# Designing a minibinder for Maricaulis phosphate acetyltransferase

A helical tyrosine marks this site on phosphate acetyltransferase from Maricaulis, offering both an aromatic face and a hydroxyl group. Nearby lie a leucine-rich patch and an acidic edge. A 78-residue minibinder meets them with its second and third helices and its tail.

Target sequence: MTQPLAIGQSAITRRTFSPQDADALHTLTGAPLARDTVPEALINGLFSYLLGVDLPGEGTNYLKQETRFLAPAPLGDELTARIEITRLRADKHLVDLATTCVTKSGQIIAEGRALVLARDVAGAFANTA

Starting binder: MKIKKRLIKVLKKVIKALEKDKKKDEEESKKYKKHLKHLLRFVKKKDLSEKKLKKILFRVILEVFAFSEDIDPEILLN

Structure prediction before any mutation:
Amino acid sequence: MTQPLAIGQSAITRRTFSPQDADALHTLTGAPLARDTVPEALINGLFSYLLGVDLPGEGTNYLKQETRFLAPAPLGDELTARIEITRLRADKHLVDLATTCVTKSGQIIAEGRALVLARDVAGAFANTA
Amino acid sequence: MKIKKRLIKVLKKVIKALEKDKKKDEEESKKYKKHLKHLLRFVKKKDLSEKKLKKILFRVILEVFAFSEDIDPEILLN
């Protein structure tokens, strides 16, 4: 069940990444290993997960994701990723979102934007006449 | 074309792992499964470039790590 999309809607997820997660990602993808630091790709994965699962959710097609990494994220620290709708273009079924990731202490690790197509998201623009 | 087959295989493996009813957080698992099934249909029906398929595969792998520790990402190896 989906609700109409609105500017200001947000979703979060929390995740602690282990050294084993970083090793597995390296094995699967070749992503570089850094000592004691969460690979940046895993942080982007938190945003893409939220987009496809929670907001807009099922049916979302990904167009752009741009992230600026402001500080290294320690392995073993609980990260909170957040996405928030900043713009809707109902006539084109486009959704713009801000993306942010912070540590448990509130240090900002990443900031960015996502652009997605919500044409196949049921009820996303149901109020459009 | 090797990338498309790998992507479909990965999607099917994750969907199958989610269908093993193991966890209290069944709503989250259902949402994730719906997302993956949508993506599987999209990949099968659309004529996507190899570049786009690689991006989707990479994103799907990353999303497994994001979901939870319930699915061991190493199941994605070969």

All structures and outcomes here are computed rather than measured, so real binding may differ. Each step mutates the current lead, the best design so far, and is compared with it.

## The third helix and the loop beyond

Step 1. Binder F65 lies against target D21, A24, L25, L28 and L42, and its backbone hydrogen-bonds to target R15. What does F65L do?

Result: Predicted binding is far weaker. Leucine keeps the hydrophobic neighbours but loses D21, and the R15 bond passes to binder A66. The larger, flat ring probably fills this patch better.

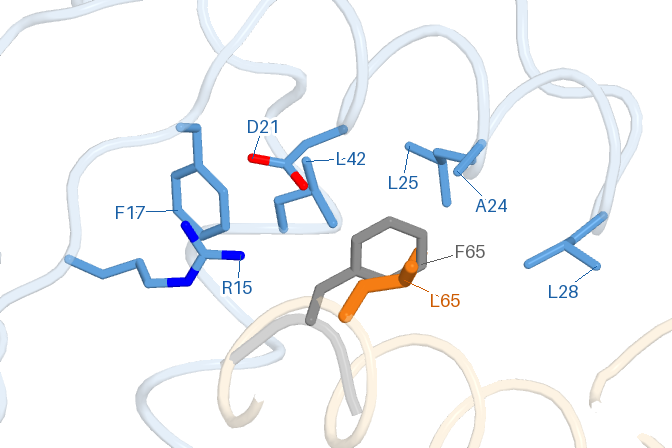
F65L near target R15, D21, L25 and L28, with the old side chain gray, the new one orange and target residues blue. Only one of the repeated predictions is pictured each time, with dashes for its possible hydrogen bonds; the text counts only contacts that most of the models share.

Step 2. Binder L62 touches target L25, A41, L42 and G45, binder E63 hydrogen-bonds to target S48 and Y62, and binder F65 occupies the leucine patch. How do L62S, E63S and F65W fare together?

Result: They rank far worse. The binder cannot be placed reliably, so no contacts are available to explain the drop or single out a mutation.

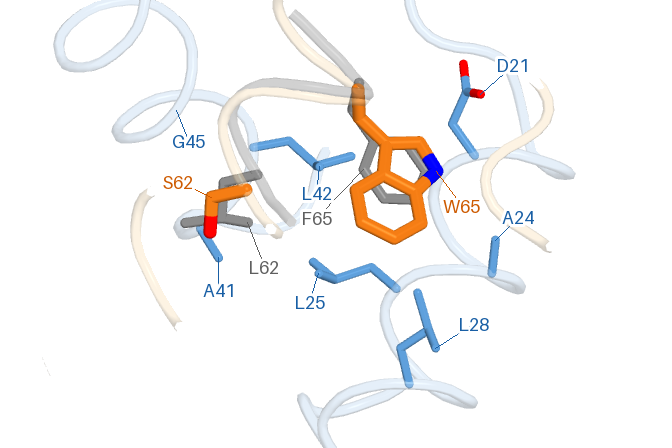
F65W and L62S near target L25, L28, A41 and L42.

Step 3. Binder K34 rests on target E58, binder L62 on the surface around target A41, and binder F67 on the target's helical tyrosine, Y49. What follows from K34N, L62K and F67W?

Result: The variant underperforms badly in silico, and its position on the target is uncertain. Putting a charged lysine on a hydrophobic surface is a plausible cause, though it is not tested alone.

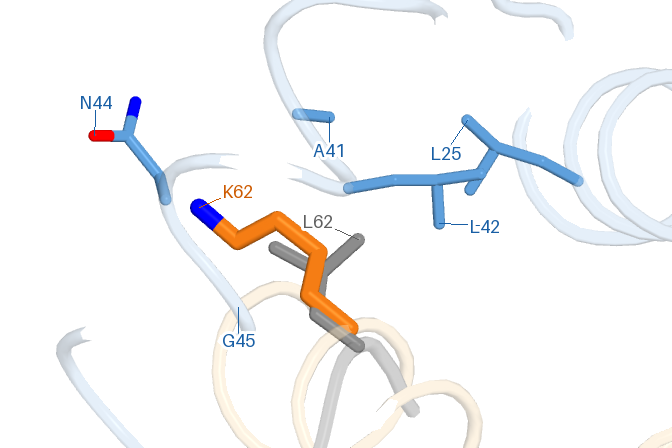
L62K near target L25, A41, L42 and G45.

Step 4. Binder S68, in the loop after the third helix, only grazes target R15. What does S68M change?

Result: It is predicted to boost binding and joins the current lead. The M68 backbone hydrogen-bonds to R15, and binder P73 meets target L28, while binder L62 leaves target L25 and binder E63 loses its bond to target S48. Since the new bond uses the backbone, methionine may act by reshaping the loop.

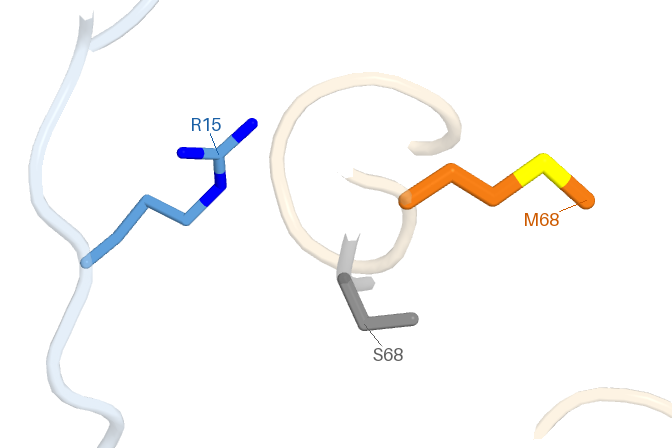
S68M beside target R15.

## The acidic edge and the helical tyrosine

Step 5. Binder K34, on the second helix, leans on target E58. How does K34R compare?

Result: It ranks about the same and is not kept. Arginine adds a salt bridge to E58, but water may compete for these charges enough to cancel the benefit.

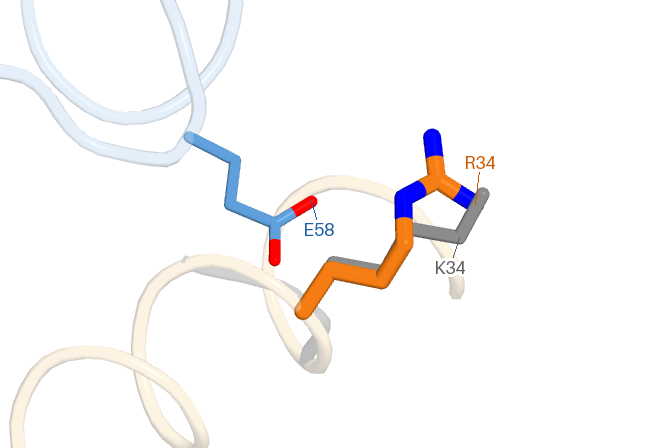
K34R beside target E58.

Step 6. Binder H38 touches target E58 and G59, binder A66 touches target L46 and Y49, and binder F67 shares that tyrosine. What comes of H38W, A66V and F67H?

Result: Predicted binding is essentially unchanged, and the current lead stays. W38 additionally reaches target T60, N61 and D120. V66 adds target G45 and a backbone bond to target R15, while H67 hydrogen-bonds to Y49. Gains and costs may cancel within this broader interface.

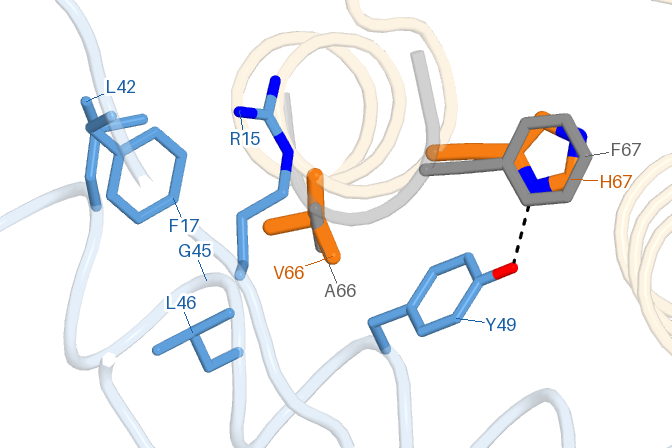
A66V and F67H near target R15, G45, L46 and Y49.

Step 7. Binder Y32 sits against target Y49 and V53. What happens when Y32F removes its hydroxyl?

Result: The variant performs about equally in silico and is set aside. Phenylalanine keeps the same partners, suggesting that the ring does the work here.

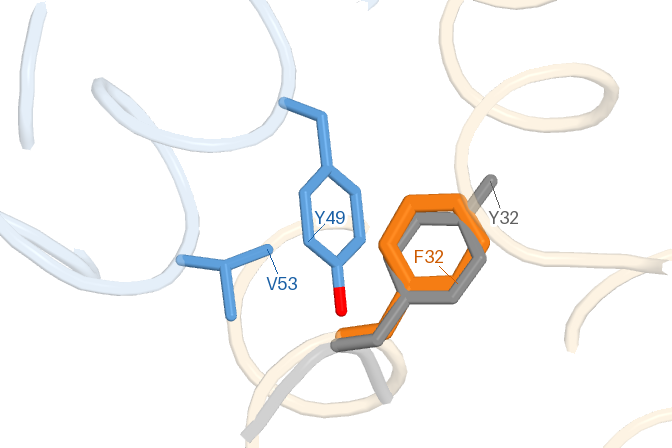
Y32F beside target Y49 and V53.

Step 8. Binder H35 touches target G52 and V53 and hydrogen-bonds to the G52 backbone. How does H35N fare?

Result: It ranks worse. Asparagine preserves these interactions, so the contacts do not explain the decline. Perhaps the histidine ring fits more snugly than an amide.

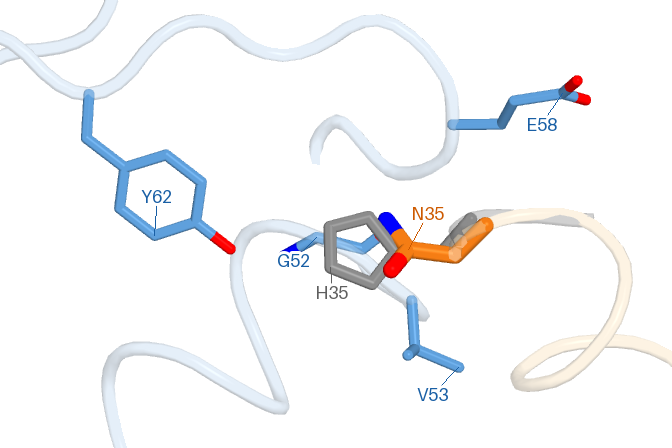
H35N near target G52 and V53.

## The hydrophobic patch and its polar border

Step 9. In the current lead, binder L62 rests on target A41. What is the effect of L62G?

Result: It is predicted to diminish binding sharply. Glycine hardly reaches target A41 or G45, and farther away binder K31 and H35 lose their bonds to target D54 and G52. Removing the side chain probably leaves a gap and loosens the helix.

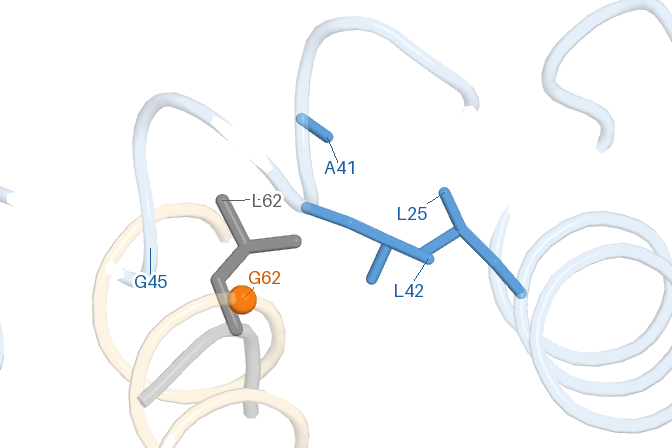
L62G near target L25, A41, L42 and G45.

Step 10. Binder F65 still spans target D21, A24 and the leucine patch. What does F65L do with M68 present?

Result: Once again, it ranks far worse. Leucine loses D21 but this time retains the backbone bond to target R15, which points to the missing ring as the likelier cause in both steps.

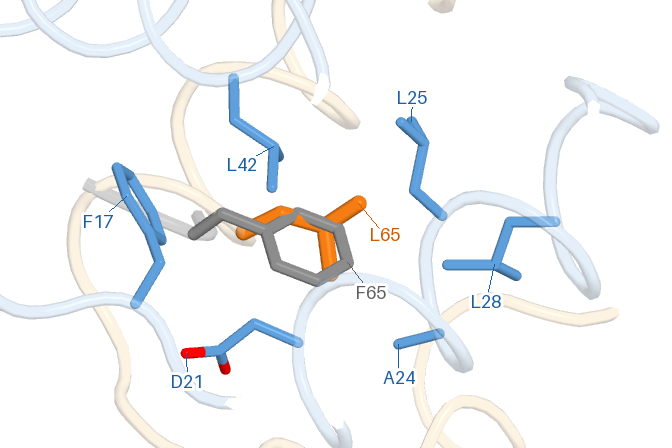
F65L near target D21, A24, L25, L28 and L42.

Step 11. Binder E63 lies along target S48 and Y49. How does E63G compare?

Result: Predicted binding is much weaker. Glycine only brushes Y49, and binder E28 also loses its hold on that tyrosine. Lost side-chain packing and a more flexible helix could both contribute.

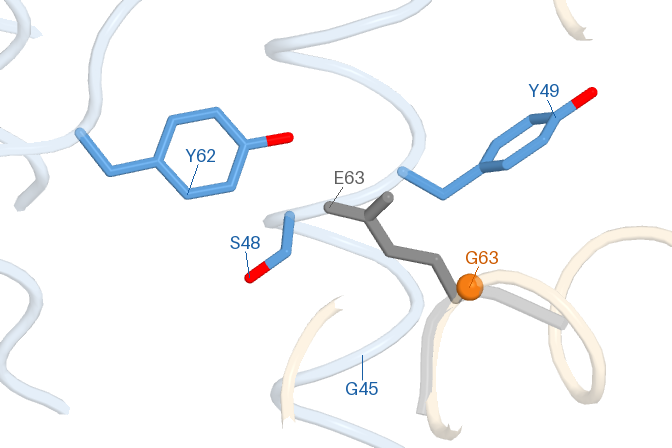
E63G near target S48, Y49 and Y62.

## The charged flanks and the tail

Step 12. Binder K31 forms a salt bridge with target D54, binder F42 skims target N61, and binder L77 in the tail covers target L28. What do K31E, F42L and L77A do together?

Result: They underperform by a wide margin in silico. The salt bridge disappears, binder L42 has no lasting partner, and A77 scarcely reaches L28. Repulsion between E31 and D54 is plausible, but all three mutations may share the cost.

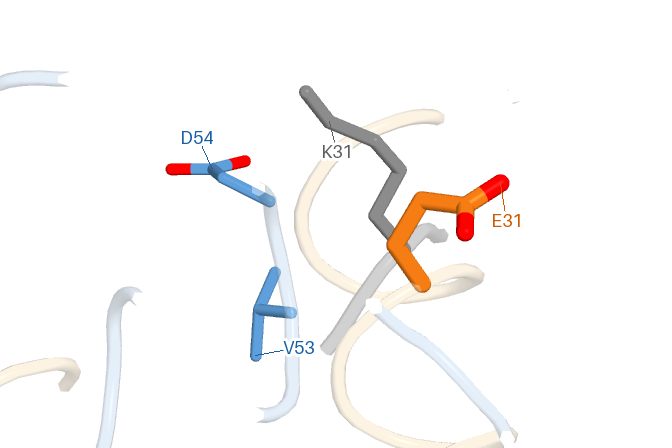
K31E beside target V53 and D54.

Step 13. Binder K34 touches target E58, binder R59 lies across target S48 and Y62, and binder L76 meets target L28. What about K34R, R59N and L76F?

Result: The combination ranks worse. N59 keeps Y62 but loses S48, R34 only grazes E58, and F76 stays on L28. Because K34R alone makes little difference, suspicion falls on the other two mutations.

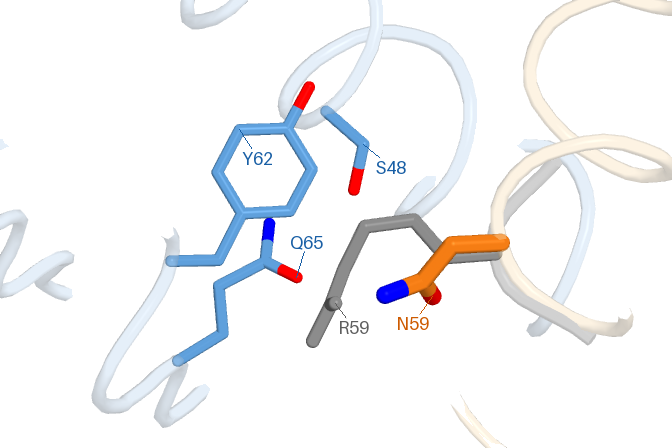
R59N near target S48, Y62 and Q65.

Step 14. Binder L77 rests against target L28. What does L77T do?

Result: Predicted binding is weaker. Threonine makes only marginal contact with L28, probably because it is too short and polar to cover that hydrophobic side chain.

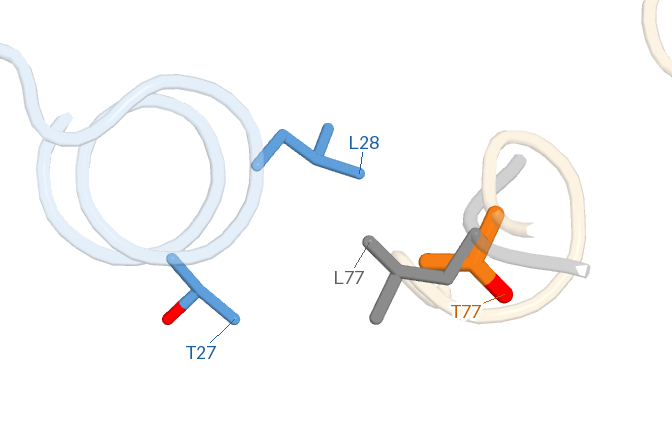
L77T beside target T27 and L28.

## The contact faces of the two helices

Step 15. Binder K34 meets target E58, binder F42 brushes target N61, and binder F65 fills the leucine patch. How do K34N, F42I and F65T fare?

Result: They are predicted to diminish binding greatly. T65 retains only target L42 and loses the backbone bond to target R15, while N34 and I42 make just glancing contacts. F65T is not isolated here, but the F65L results make it the likeliest cause.

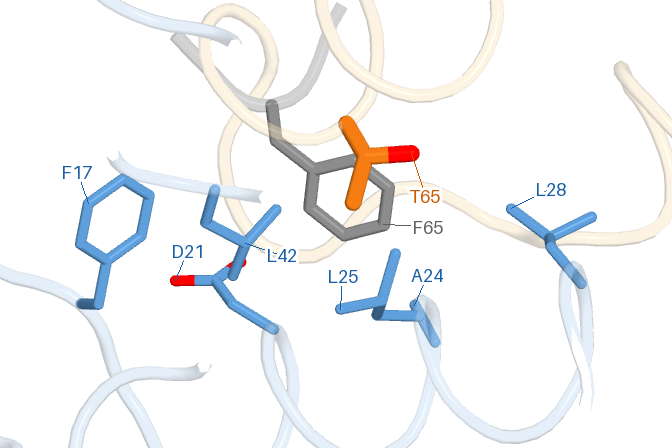
F65T near target A24, L25, L28 and L42.

Step 16. Binder A66 sits against target L46 and Y49. What happens with A66L?

Result: It ranks far worse, with no dependable placement of the binder. Leucine is probably too bulky for this spot, although the smaller valine is tolerated within the combination in step 6.

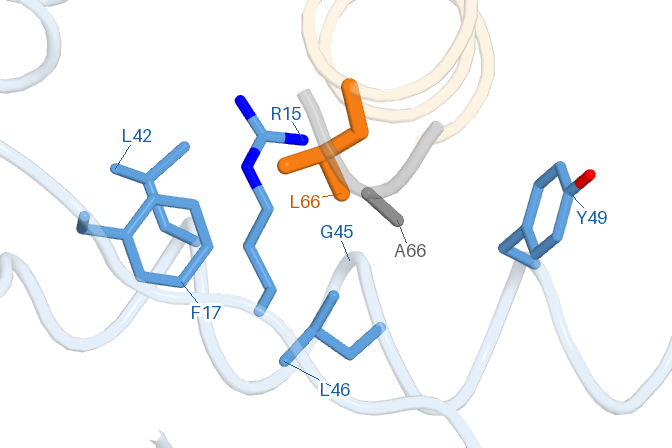
A66L near target F17, G45, L46 and Y49.

Step 17. Binder M1 has no consistent target partner, binder Y32 touches target Y49 and V53, and binder H38 touches target E58 and G59. What comes of M1S, Y32F and H38W?

Result: The variant outperforms the current lead in silico, and all three mutations are kept. S1 stays off the interface, F32 keeps the same partners, and W38 extends to target T60 and D120. Binder E63 regains its bond to target S48 and binder L62 meets target G45, while binder E28 leaves Y49. The broad tryptophan ring is a tempting explanation, since Y32F alone changes little. However, H38W also appears in step 6 without a net gain, so the credit belongs to the combination.

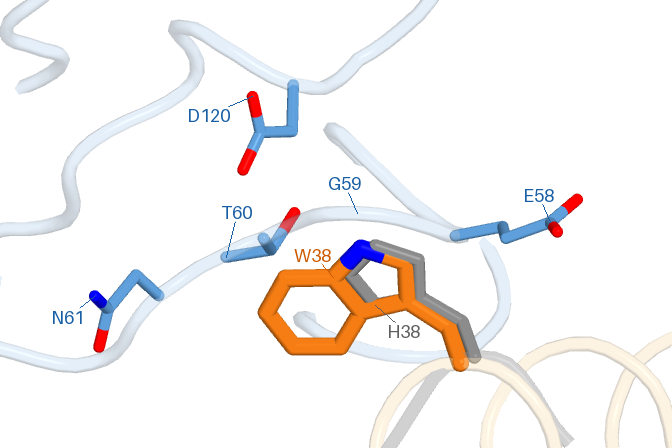
H38W near target E58, G59, T60 and D120.

## The whole interface

The best design overall comes from step 17. It carries M1S, Y32F, H38W and S68M, ranks better than the starting binder, and has a confidently predicted interface.

Final binder: SKIKKRLIKVLKKVIKALEKDKKKDEEESKKFKKHLKWLLRFVKKKDLSEKKLKKILFRVILEVFAFMEDIDPEILLN

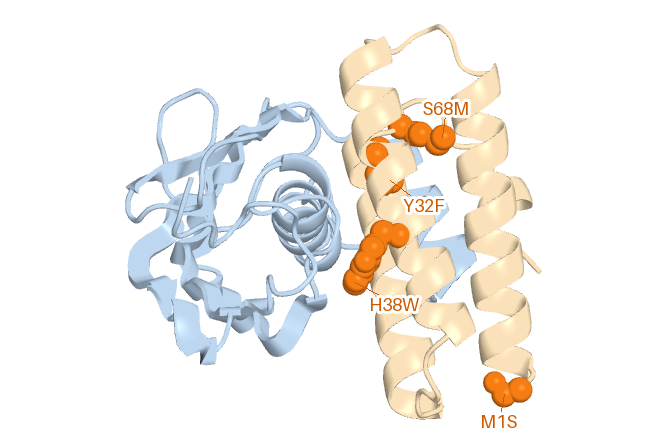
The final complex, with the target pale blue, the binder pale orange and side chains that differ from the start as orange spheres.

The predictions favor a third helix that fits the target's hydrophobic surface closely. That means phenylalanine at binder position 65 among target L25, L28 and L42, leucine at 62 over target A41 and G45, and a small residue at 66 against target L46 and Y49. Beside them, binder E63 supplies hydrogen bonds to target S48 and Y62. In the tail, the predictions prefer methionine at 68, whose backbone meets target R15, and leucine at 77 on target L28.

On the binder's second helix, they favor histidine at 35 against target G52 and accept either tyrosine or phenylalanine at 32. Lysine at 31 opposite target D54 and tryptophan at 38 on the target's E58 loop also look suitable, though the evidence comes only from combined mutations.

The changes to avoid in the binder are glycine at 62 or 63, a smaller side chain at 35, 65 or 77, and the bulk of leucine at 66. An added contact, such as a salt bridge from binder position 34, does not by itself ensure stronger predicted binding.